Nanobody design against a Bacillales DUF1722 domain-containing protein

A glutamate stood out from one helix of the target, a DUF1722 domain-containing protein from Bacillales, in a mostly helical site that also held a lysine and a small nonpolar patch. A nanobody was mutated against this site, and each round was compared with the best design so far, the incumbent. All structures and binding effects here, however plausible, were computed and not measured.

Target sequence: MRAQLEKRWREEKYAVLFYSQRHYQAIRTYLKNPQANETKLNAIIEEAKQQPLTQGSMQNACAHMWGYFKKYATASESARYKELLLQLTGDAEEMRCFLAQLADKYSVTYLQNSTILQQKSFGKIVDKGYNKNEYD

Starting nanobody: QVQLQESGGGLVQAGGSLRLSCAASGSNFSRYLMDWDRQAPGKQRELVATITPLAVTGYADSVKGRFTISRDNAKNTVYLQMNSLKPEDTAVYYCNAVNYLGGRSGKQYWGQGTQVTVSS

Modelled complex:
């Protein structure tokens, strides 16, 4: 169903952009096809997530998500954002956690539903009992 | 422009196997997302399997675990290995190509299809 495709894309677009602007643009083009289906969408999303992370791809996605907070953020939050943006390491776990906290604080539902900001995506380790118990 | 030709269909008993091939000509095969679709008489065409330029695969739920899509970019060919075939798999199987990263691309190219018939 078309609505399900668009919901899936809204949930994944910032994750895709985080890894690959090229795949982000390819999916936008693909979704103009009235015969687009979820199996193909998911395959392209998964291919995007196999791309190597770069400072540029991570910074680009973070800047798009930060745009949701510009009108609400305190000076301290803006300063923290800028500090984190200057050096994103690994999969940017600290920045993603910060943006997730802001999405909750300011009730930004679009970002609360974005998979790149959900705890299960952060370095595979955010459940207090899960990953630490199983691999520690 | 891409031309696609399927082969490998036929009659097979339930539980059997077939391997379909789709030969592509005329363009940069490595840039295309390739699909196998199928259409049974009186039914809508449905996606069976898809494979991206980097070989990420996807399958319809009805064929997961039984069918495998693969590609050989050196031979400009995509394959569908169909195992544990059931009578419900009876259909015409079509190969499809979509230019994955061509900017304004959304154009699809279709083969003429190959019949697969699974007898009980």
């Amino acid at each position: 169903m078309r609505a399900q495709l668009e919901k899936r894309w809204r949930e994944e677009k910032y994750a895709v952009l985080f890894y690959s602007q090229r795949h982000y643009q390819a999916i936008r083009t693909y979704l103009k096809n009235p015969q687009a289906n979820e199996t193909k969408l998911n395959a392209i999303i998964e291919e995007a997530k196999q791309q190597p992370l770069t400072q540029g791809s991570m910074q680009n996605a973070c800047a798009h998500m930060w745009g949701y907070f510009k009108k609400y953020a305190t000076a301290s939050e803006s300063a923290r954002y800028k500090e984190l943006l200057l050096q994103l390491t690994g999969d940017a776990e600290e920045m993603r956690c910060f943006l997730a906290q802001l999405a909750d604080k300011y009730s930004v539902t679009y970002l609360q539903n974005s998979t790149i900001l959900q705890q299960k995506s952060f370095g595979k380790i955010v459940d207090k009992g899960y990953n630490k118990n199983e691999y520690d | 422009q891409v031309q696609l030709q399927e082969s490998g269909g036929g009659l097979v008993q339930a539980g059997g196997s077939l391997r379909l091939s789709c030969a592509a000509s005329g363009s940069n095969f490595s840039r295309y997302l390739m699909d196998w679709d199928r259409q049974a008489p009186g039914k809508q065409r449905e996606l069976v399997a898809t494979i991206t330029p980097l070989a990420v695969t996807g399958y319809a739920d009805s064929v997961k675990g039984r069918f495998t899509i693969s590609r050989d970019n050196a031979k400009n060919t995509v394959y569908l290995q169909m195992n544990s075939l059931k009578p419900e798999d009876t259909a015409v199987y079509y190969c499809n190509a979509v230019n994955y990263l061509g900017g304004r691309s959304g154009k699809q190219y279709w083969g003429q299809g190959t019949q697969v018939t699974v007898s009980s």

Numbering ran sequentially along each chain, with no antibody scheme. All mutations were in the binder.

Round 1. Thr52→Ser + Leu101→Lys. In CDR2, Thr52 had rested on target Ala43 and Glu47, hydrogen-bonding to the latter; in CDR3, Leu101 had lain against target Arg22. The variant was predicted to bind far worse and had no reliable pose. Serine kept the hydroxyl but lost a methyl, and lysine probably brought positive charge near Arg22; either could have mattered.

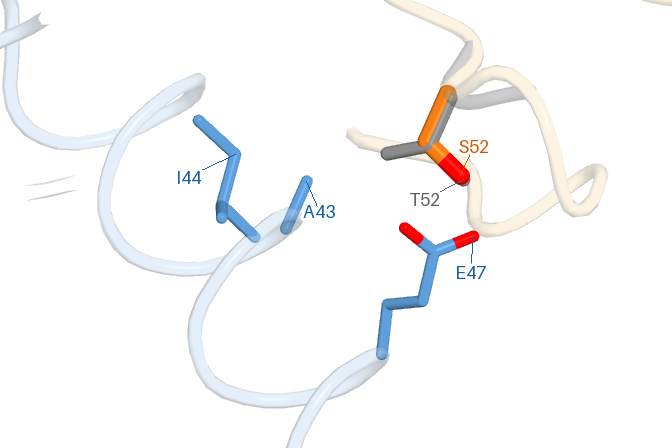
Thr52→Ser overlaid on the earlier pose by target Ala43, Ile44 and Glu47, with the old side chain gray, the new one orange and target residues blue. Here and below, any dashes link polar atoms that lie close in one sampled model; only those that persist from model to model count as bonds in the text.

Round 2. Leu33→Val + Asp35→Val + Gly58→Gln. In CDR1, Leu33 had covered target Lys40 and Ile44, and Asp35 had formed a salt bridge with Lys40; Gly58 in CDR2 had grazed target Thr39. The model suggested much lower affinity and left the placement uncertain. Removing the lysine's charge partner was a plausible cause, though not an isolated one.

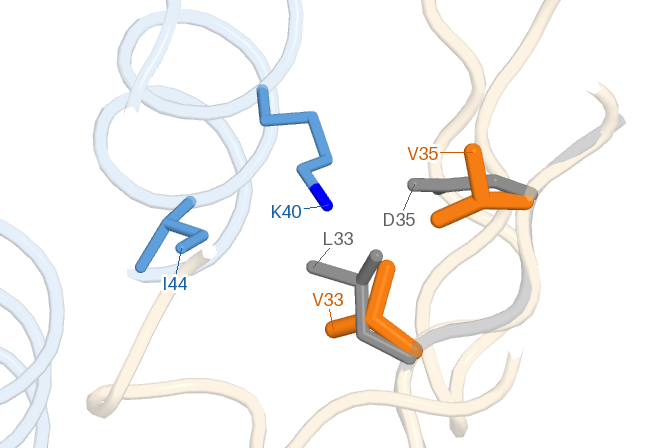
Leu33→Val + Asp35→Val overlaid on the earlier pose by target Lys40 and Ile44.

Round 3. Gly58→Leu + Asn96→Ile. Gly58 had only brushed target Thr39, as had Asn96 in CDR3 with target Lys40. The nanobody was now expected to bind far less readily, with no dependable pose. Such faint contacts explained little, although these positions may have lacked room for branched hydrocarbons.

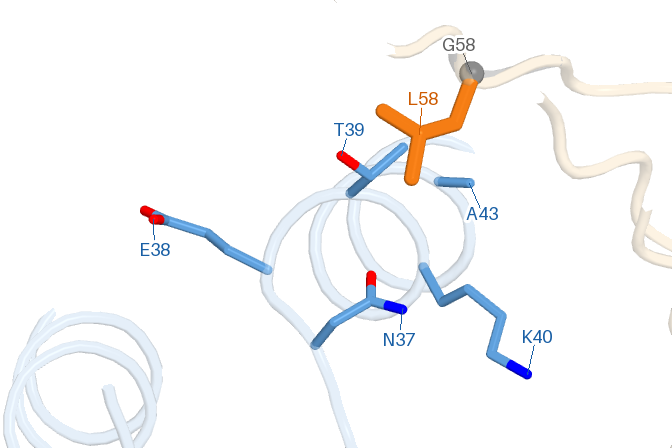
Gly58→Leu overlaid on the earlier pose by target Thr39, Lys40 and Ala43.

Round 4. Thr52→Met + Leu54→Asn. Both old residues had touched target Glu47 and hydrogen-bonded to it, Leu54 in CDR2 through its backbone. This variant bound far worse in the prediction, and its position was unresolved. Methionine had no hydroxyl to offer Glu47, and asparagine may have altered the loop's shape.

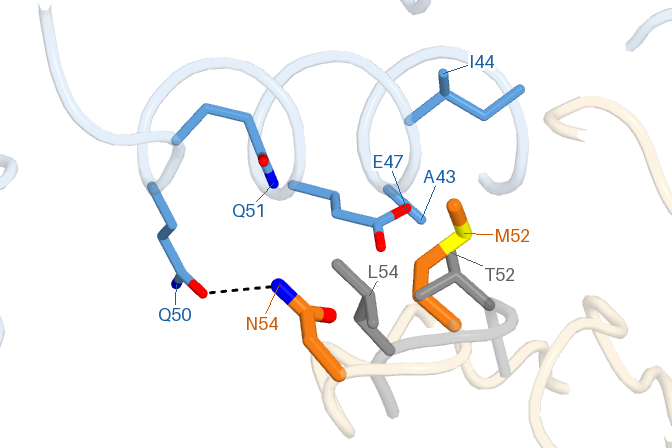
Thr52→Met + Leu54→Asn by target Ala43, Glu47 and Gln50.

Round 5. Leu101→Thr + Arg104→Pro. Leu101 had leaned on target Arg22, while Arg104 in CDR3 had made no lasting contact. The model left affinity about where it was, so the incumbent stayed. Thr101 still met Arg22 and added a backbone hydrogen bond to it, perhaps offsetting its smaller surface. Pro104 stayed clear of the target.

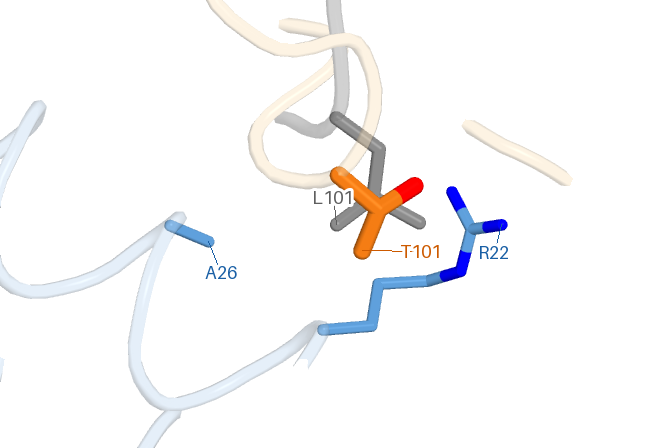
Leu101→Thr by target Arg22 and Ala26.

Round 6. Leu33→Glu + Ala55→Thr + Val56→Pro. Leu33 had contacted target Lys40 and Ile44; in CDR2, Ala55 had skimmed target Glu47, and Val56 had sat on target Ala43, Glu46 and Glu47. Predicted binding fell sharply, and no clear pose emerged. Glutamate might have suited Lys40 but hardly the nonpolar Ile44, and proline could have distorted CDR2.

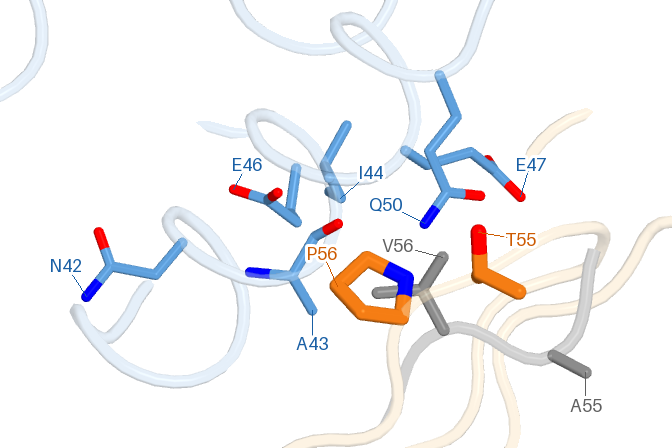
Ala55→Thr + Val56→Pro overlaid on the earlier pose by target Ala43, Glu46 and Glu47.

Round 7. Leu33→Ser + Leu54→Asp + Leu101→Lys. The leucines had touched target Lys40 and Ile44, Glu47, and Arg22, respectively. The variant was computed to bind far worse and could not be placed with confidence. Nonpolar cover was probably lost, and like charges may have met twice: Asp54 with target Glu47, and Lys101 with target Arg22.

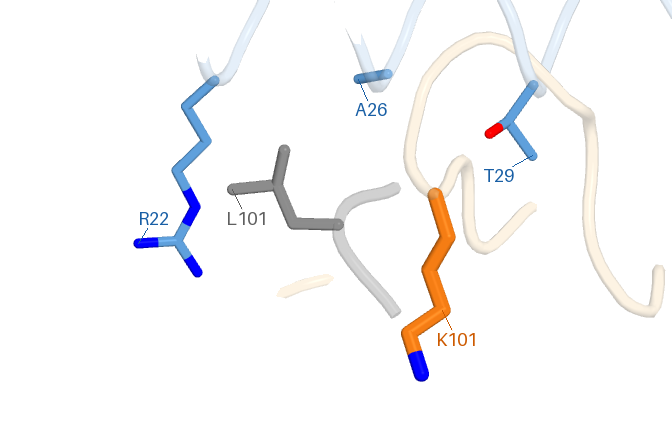
Leu101→Lys overlaid on the earlier pose by target Arg22, Ala26 and Thr29.

Round 8. Leu54→Trp + Asn96→Arg. Leu54 had held target Glu47 by side-chain contact and a backbone hydrogen bond; Asn96 had been at the fringe of target Lys40. The model pointed to much lower affinity, without a trustworthy pose. Tryptophan may have crowded the loop, or arginine may have repelled Lys40.

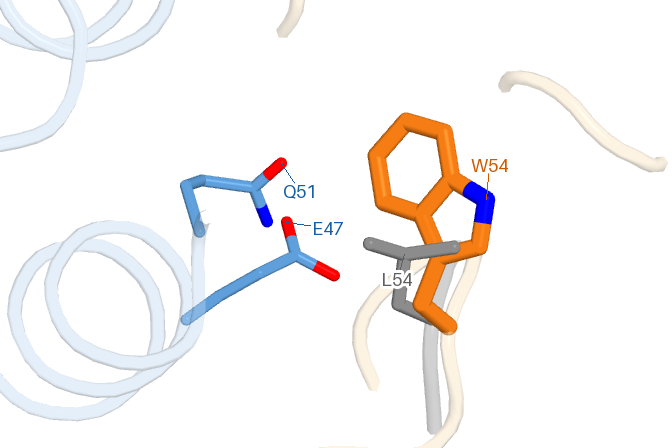
Leu54→Trp overlaid on the earlier pose by target Glu47 and Gln51.

Round 9. Tyr100→Ile + Leu101→Phe. Tyr100 in CDR3 had hydrogen-bonded to target His23 and Glu47 and touched target Ile44; Leu101 had reached only Arg22. The nanobody was now predicted to bind more readily and became the incumbent. Ile100 gave up both hydrogen bonds but met target Ala26 and Ile44, while Phe101 spread across target Arg22, His23 and Ala26. Broader nonpolar contact apparently outweighed the lost bonds, though neither mutation was tested alone.

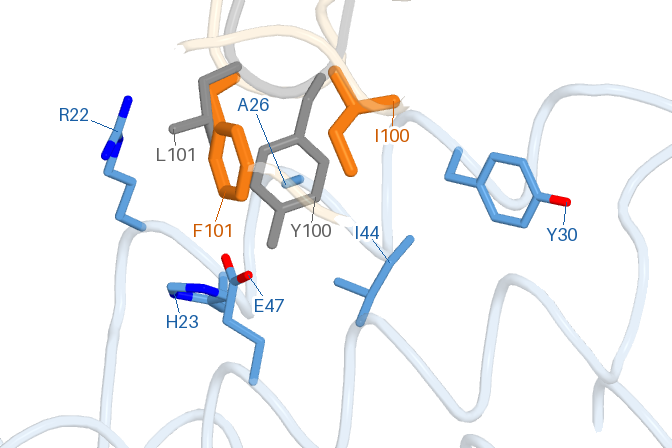
Tyr100→Ile + Leu101→Phe by target Arg22, His23, Ala26 and Ile44.

Round 10. Thr52→Trp + Leu54→Asn + Asn96→Glu. Thr52 had touched target Ala43 and, like the Leu54 backbone, bonded to target Glu47; Asn96 had grazed target Lys40. The variant was expected to bind far worse, with its pose in doubt. An indole may not have fitted the threonine's space, and any attraction between Glu96 and Lys40 did not compensate.

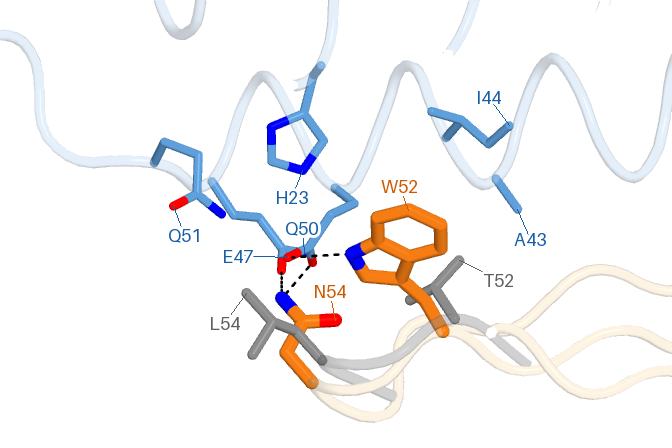
Thr52→Trp + Leu54→Asn by target Ala43, Ile44 and Glu47.

Round 11. Leu54→Ala + Val98→Ser. Leu54 had lain on target Glu47, while Val98 in CDR3 had no stable contact. The model suggested higher affinity, and both mutations were carried forward. Ala54 retained the contact and the backbone hydrogen bond, so leucine's bulk seemed unnecessary. Ser98 made no regular contact, leaving the gain unexplained.

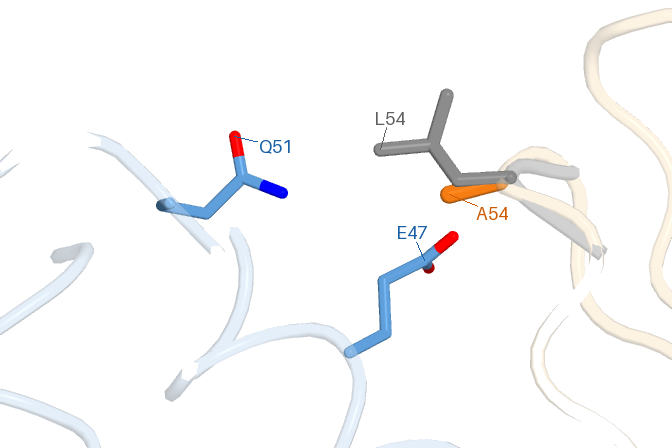
Leu54→Ala by target Glu47 and Gln51.

Round 12. Leu33→Met + Ala55→Ser + Asn96→Thr. Leu33 had covered target Lys40 and Ile44; Ala55 and Asn96 had lightly touched target Glu47 and Lys40, respectively. In the model the nanobody now bound more readily, and all three mutations joined the incumbent. Met33 and Ser55 kept the same partners, and Thr96 had none consistently. Flexible methionine may have fitted the lysine's hydrocarbon stem and Ile44 better, but the contacts did not single out a cause.

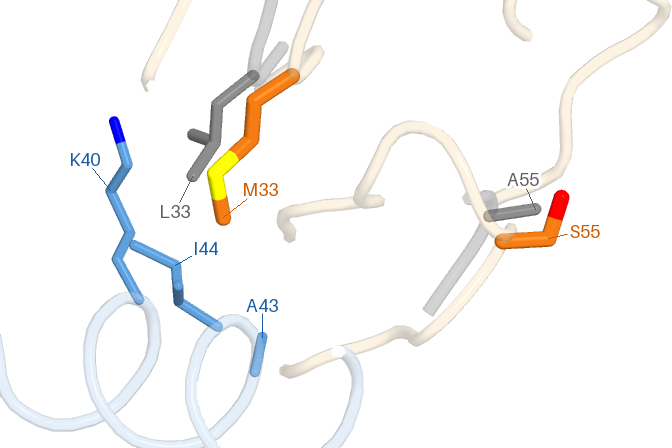
Leu33→Met + Ala55→Ser by target Lys40, Ala43 and Ile44.

Round 13. Thr52→Ile + Tyr59→Trp. Thr52 had contacted target Ala43 and Glu47, with a hydrogen bond to the glutamate; Tyr59 in CDR2 had brushed target Thr39. The variant was predicted to bind far worse. Ile52 kept both neighbours but lost the bond, while Trp59 remained peripheral. This implicated the hydroxyl, although the tryptophan could not be excluded.

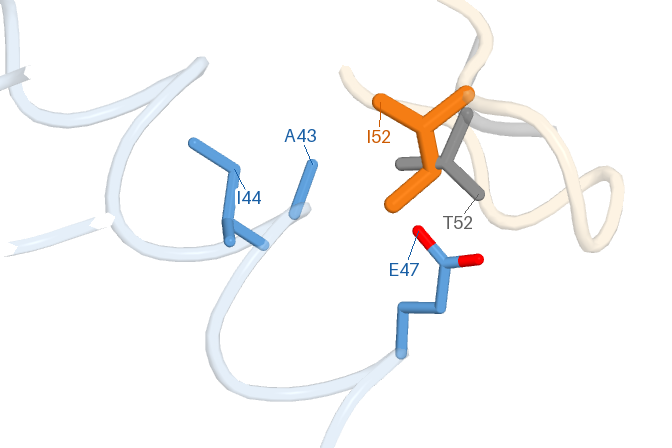
Thr52→Ile by target Ala43, Ile44 and Glu47.

Round 14. Met33→Leu + Ile100→Tyr + Phe101→Leu, restoring the starting residues. Met33 had touched target Lys40 and Ile44, Ile100 had met Ile44, and Phe101 had spanned target Arg22, His23 and Ala26. The model put affinity far below the incumbent's. Leu33 and Leu101 kept those partners, and hydrogen bonds appeared from the Leu101 backbone to Arg22 and from binder Ser98 to Lys40. Tyr100, however, lay against target Ala26, Thr29 and Tyr30, without its original hydrogen bonds. Losing the Ile44 contact there may have contributed.

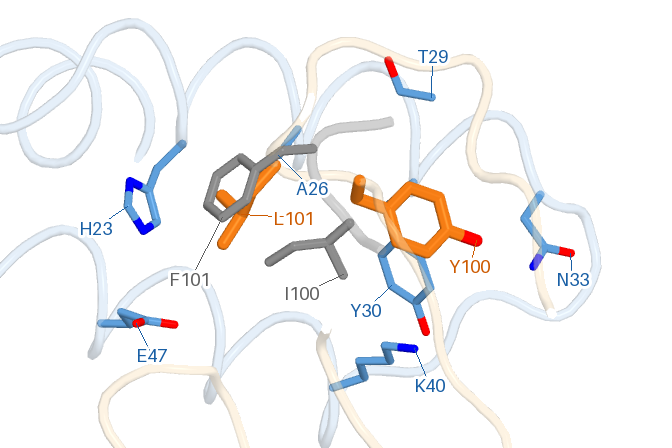
Ile100→Tyr + Phe101→Leu by target His23, Ala26, Thr29 and Tyr30.

Round 15. Gly58→Ser + Ser98→Arg + Phe101→Thr. Gly58 and Ser98 had skimmed target Thr39 and Lys40, respectively, and Phe101 had covered target Arg22, His23 and Ala26. The nanobody was now expected to bind much less readily and had no settled pose. Threonine had been tolerated in round 5, but here it replaced a broader ring, and Arg98 may also have repelled Lys40.

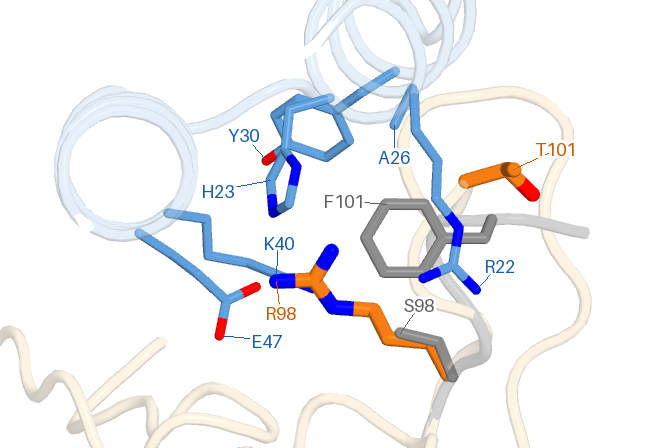
Ser98→Arg + Phe101→Thr overlaid on the earlier pose by target Arg22, His23 and Lys40.

Round 16. Met33→Lys + Phe101→Gln. Met33 had rested on target Lys40 and Ile44, and Phe101 on target Arg22, His23 and Ala26. The variant was computed to bind far worse, with no convincing placement. Both positions lost nonpolar character, and Lys33 probably faced the like charge of Lys40.

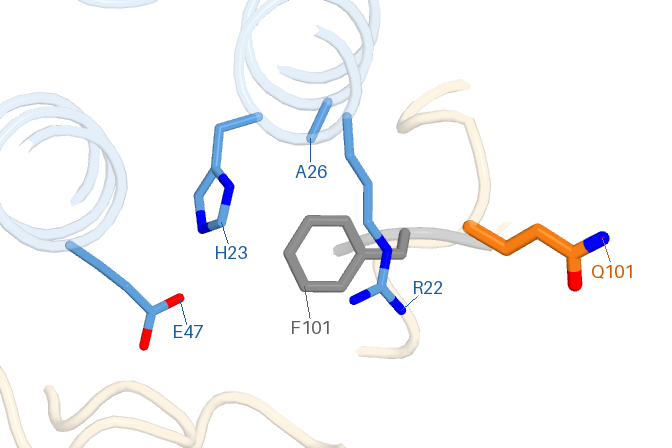
Phe101→Gln overlaid on the earlier pose by target Arg22, His23 and Ala26.

The best design was that of round 12, carrying Leu33→Met + Leu54→Ala + Ala55→Ser + Asn96→Thr + Val98→Ser + Tyr100→Ile + Leu101→Phe. It was predicted to bind far better than the start, with a confidently modelled interface.

Final nanobody: QVQLQESGGGLVQAGGSLRLSCAASGSNFSRYMMDWDRQAPGKQRELVATITPASVTGYADSVKGRFTISRDNAKNTVYLQMNSLKPEDTAVYYCTASNIFGGRSGKQYWGQGTQVTVSS

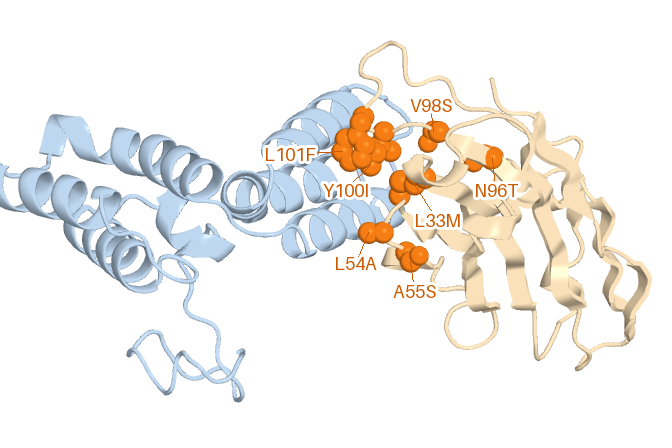
The final complex, with the target pale blue, the binder pale orange and side chains differing from the start as orange spheres.

The predictions favored polar anchors on two target charges, surrounded by nonpolar contact, though every round changed several residues and so proved no single preference. Target Lys40 was served by an acid at binder position 35 and a flexible nonpolar chain at 33, with binder Leu47 and Thr50, never varied, alongside. Target Glu47 was best met by threonine at binder 52 and the backbone of a small residue at 54, with binder Val56 lying over the same helix. In CDR3, the favored pair was an aliphatic residue at 100 against target Ile44 and an aromatic ring at 101 across target Arg22, His23 and Ala26.

The predictions argued against removing binder Asp35, replacing Thr52 or Gly58, or putting proline at 56 or a short or charged side chain at 33. They also disfavored like charges across the interface: basic binder residues near target Lys40 or Arg22, and an acid at binder 54 beside target Glu47.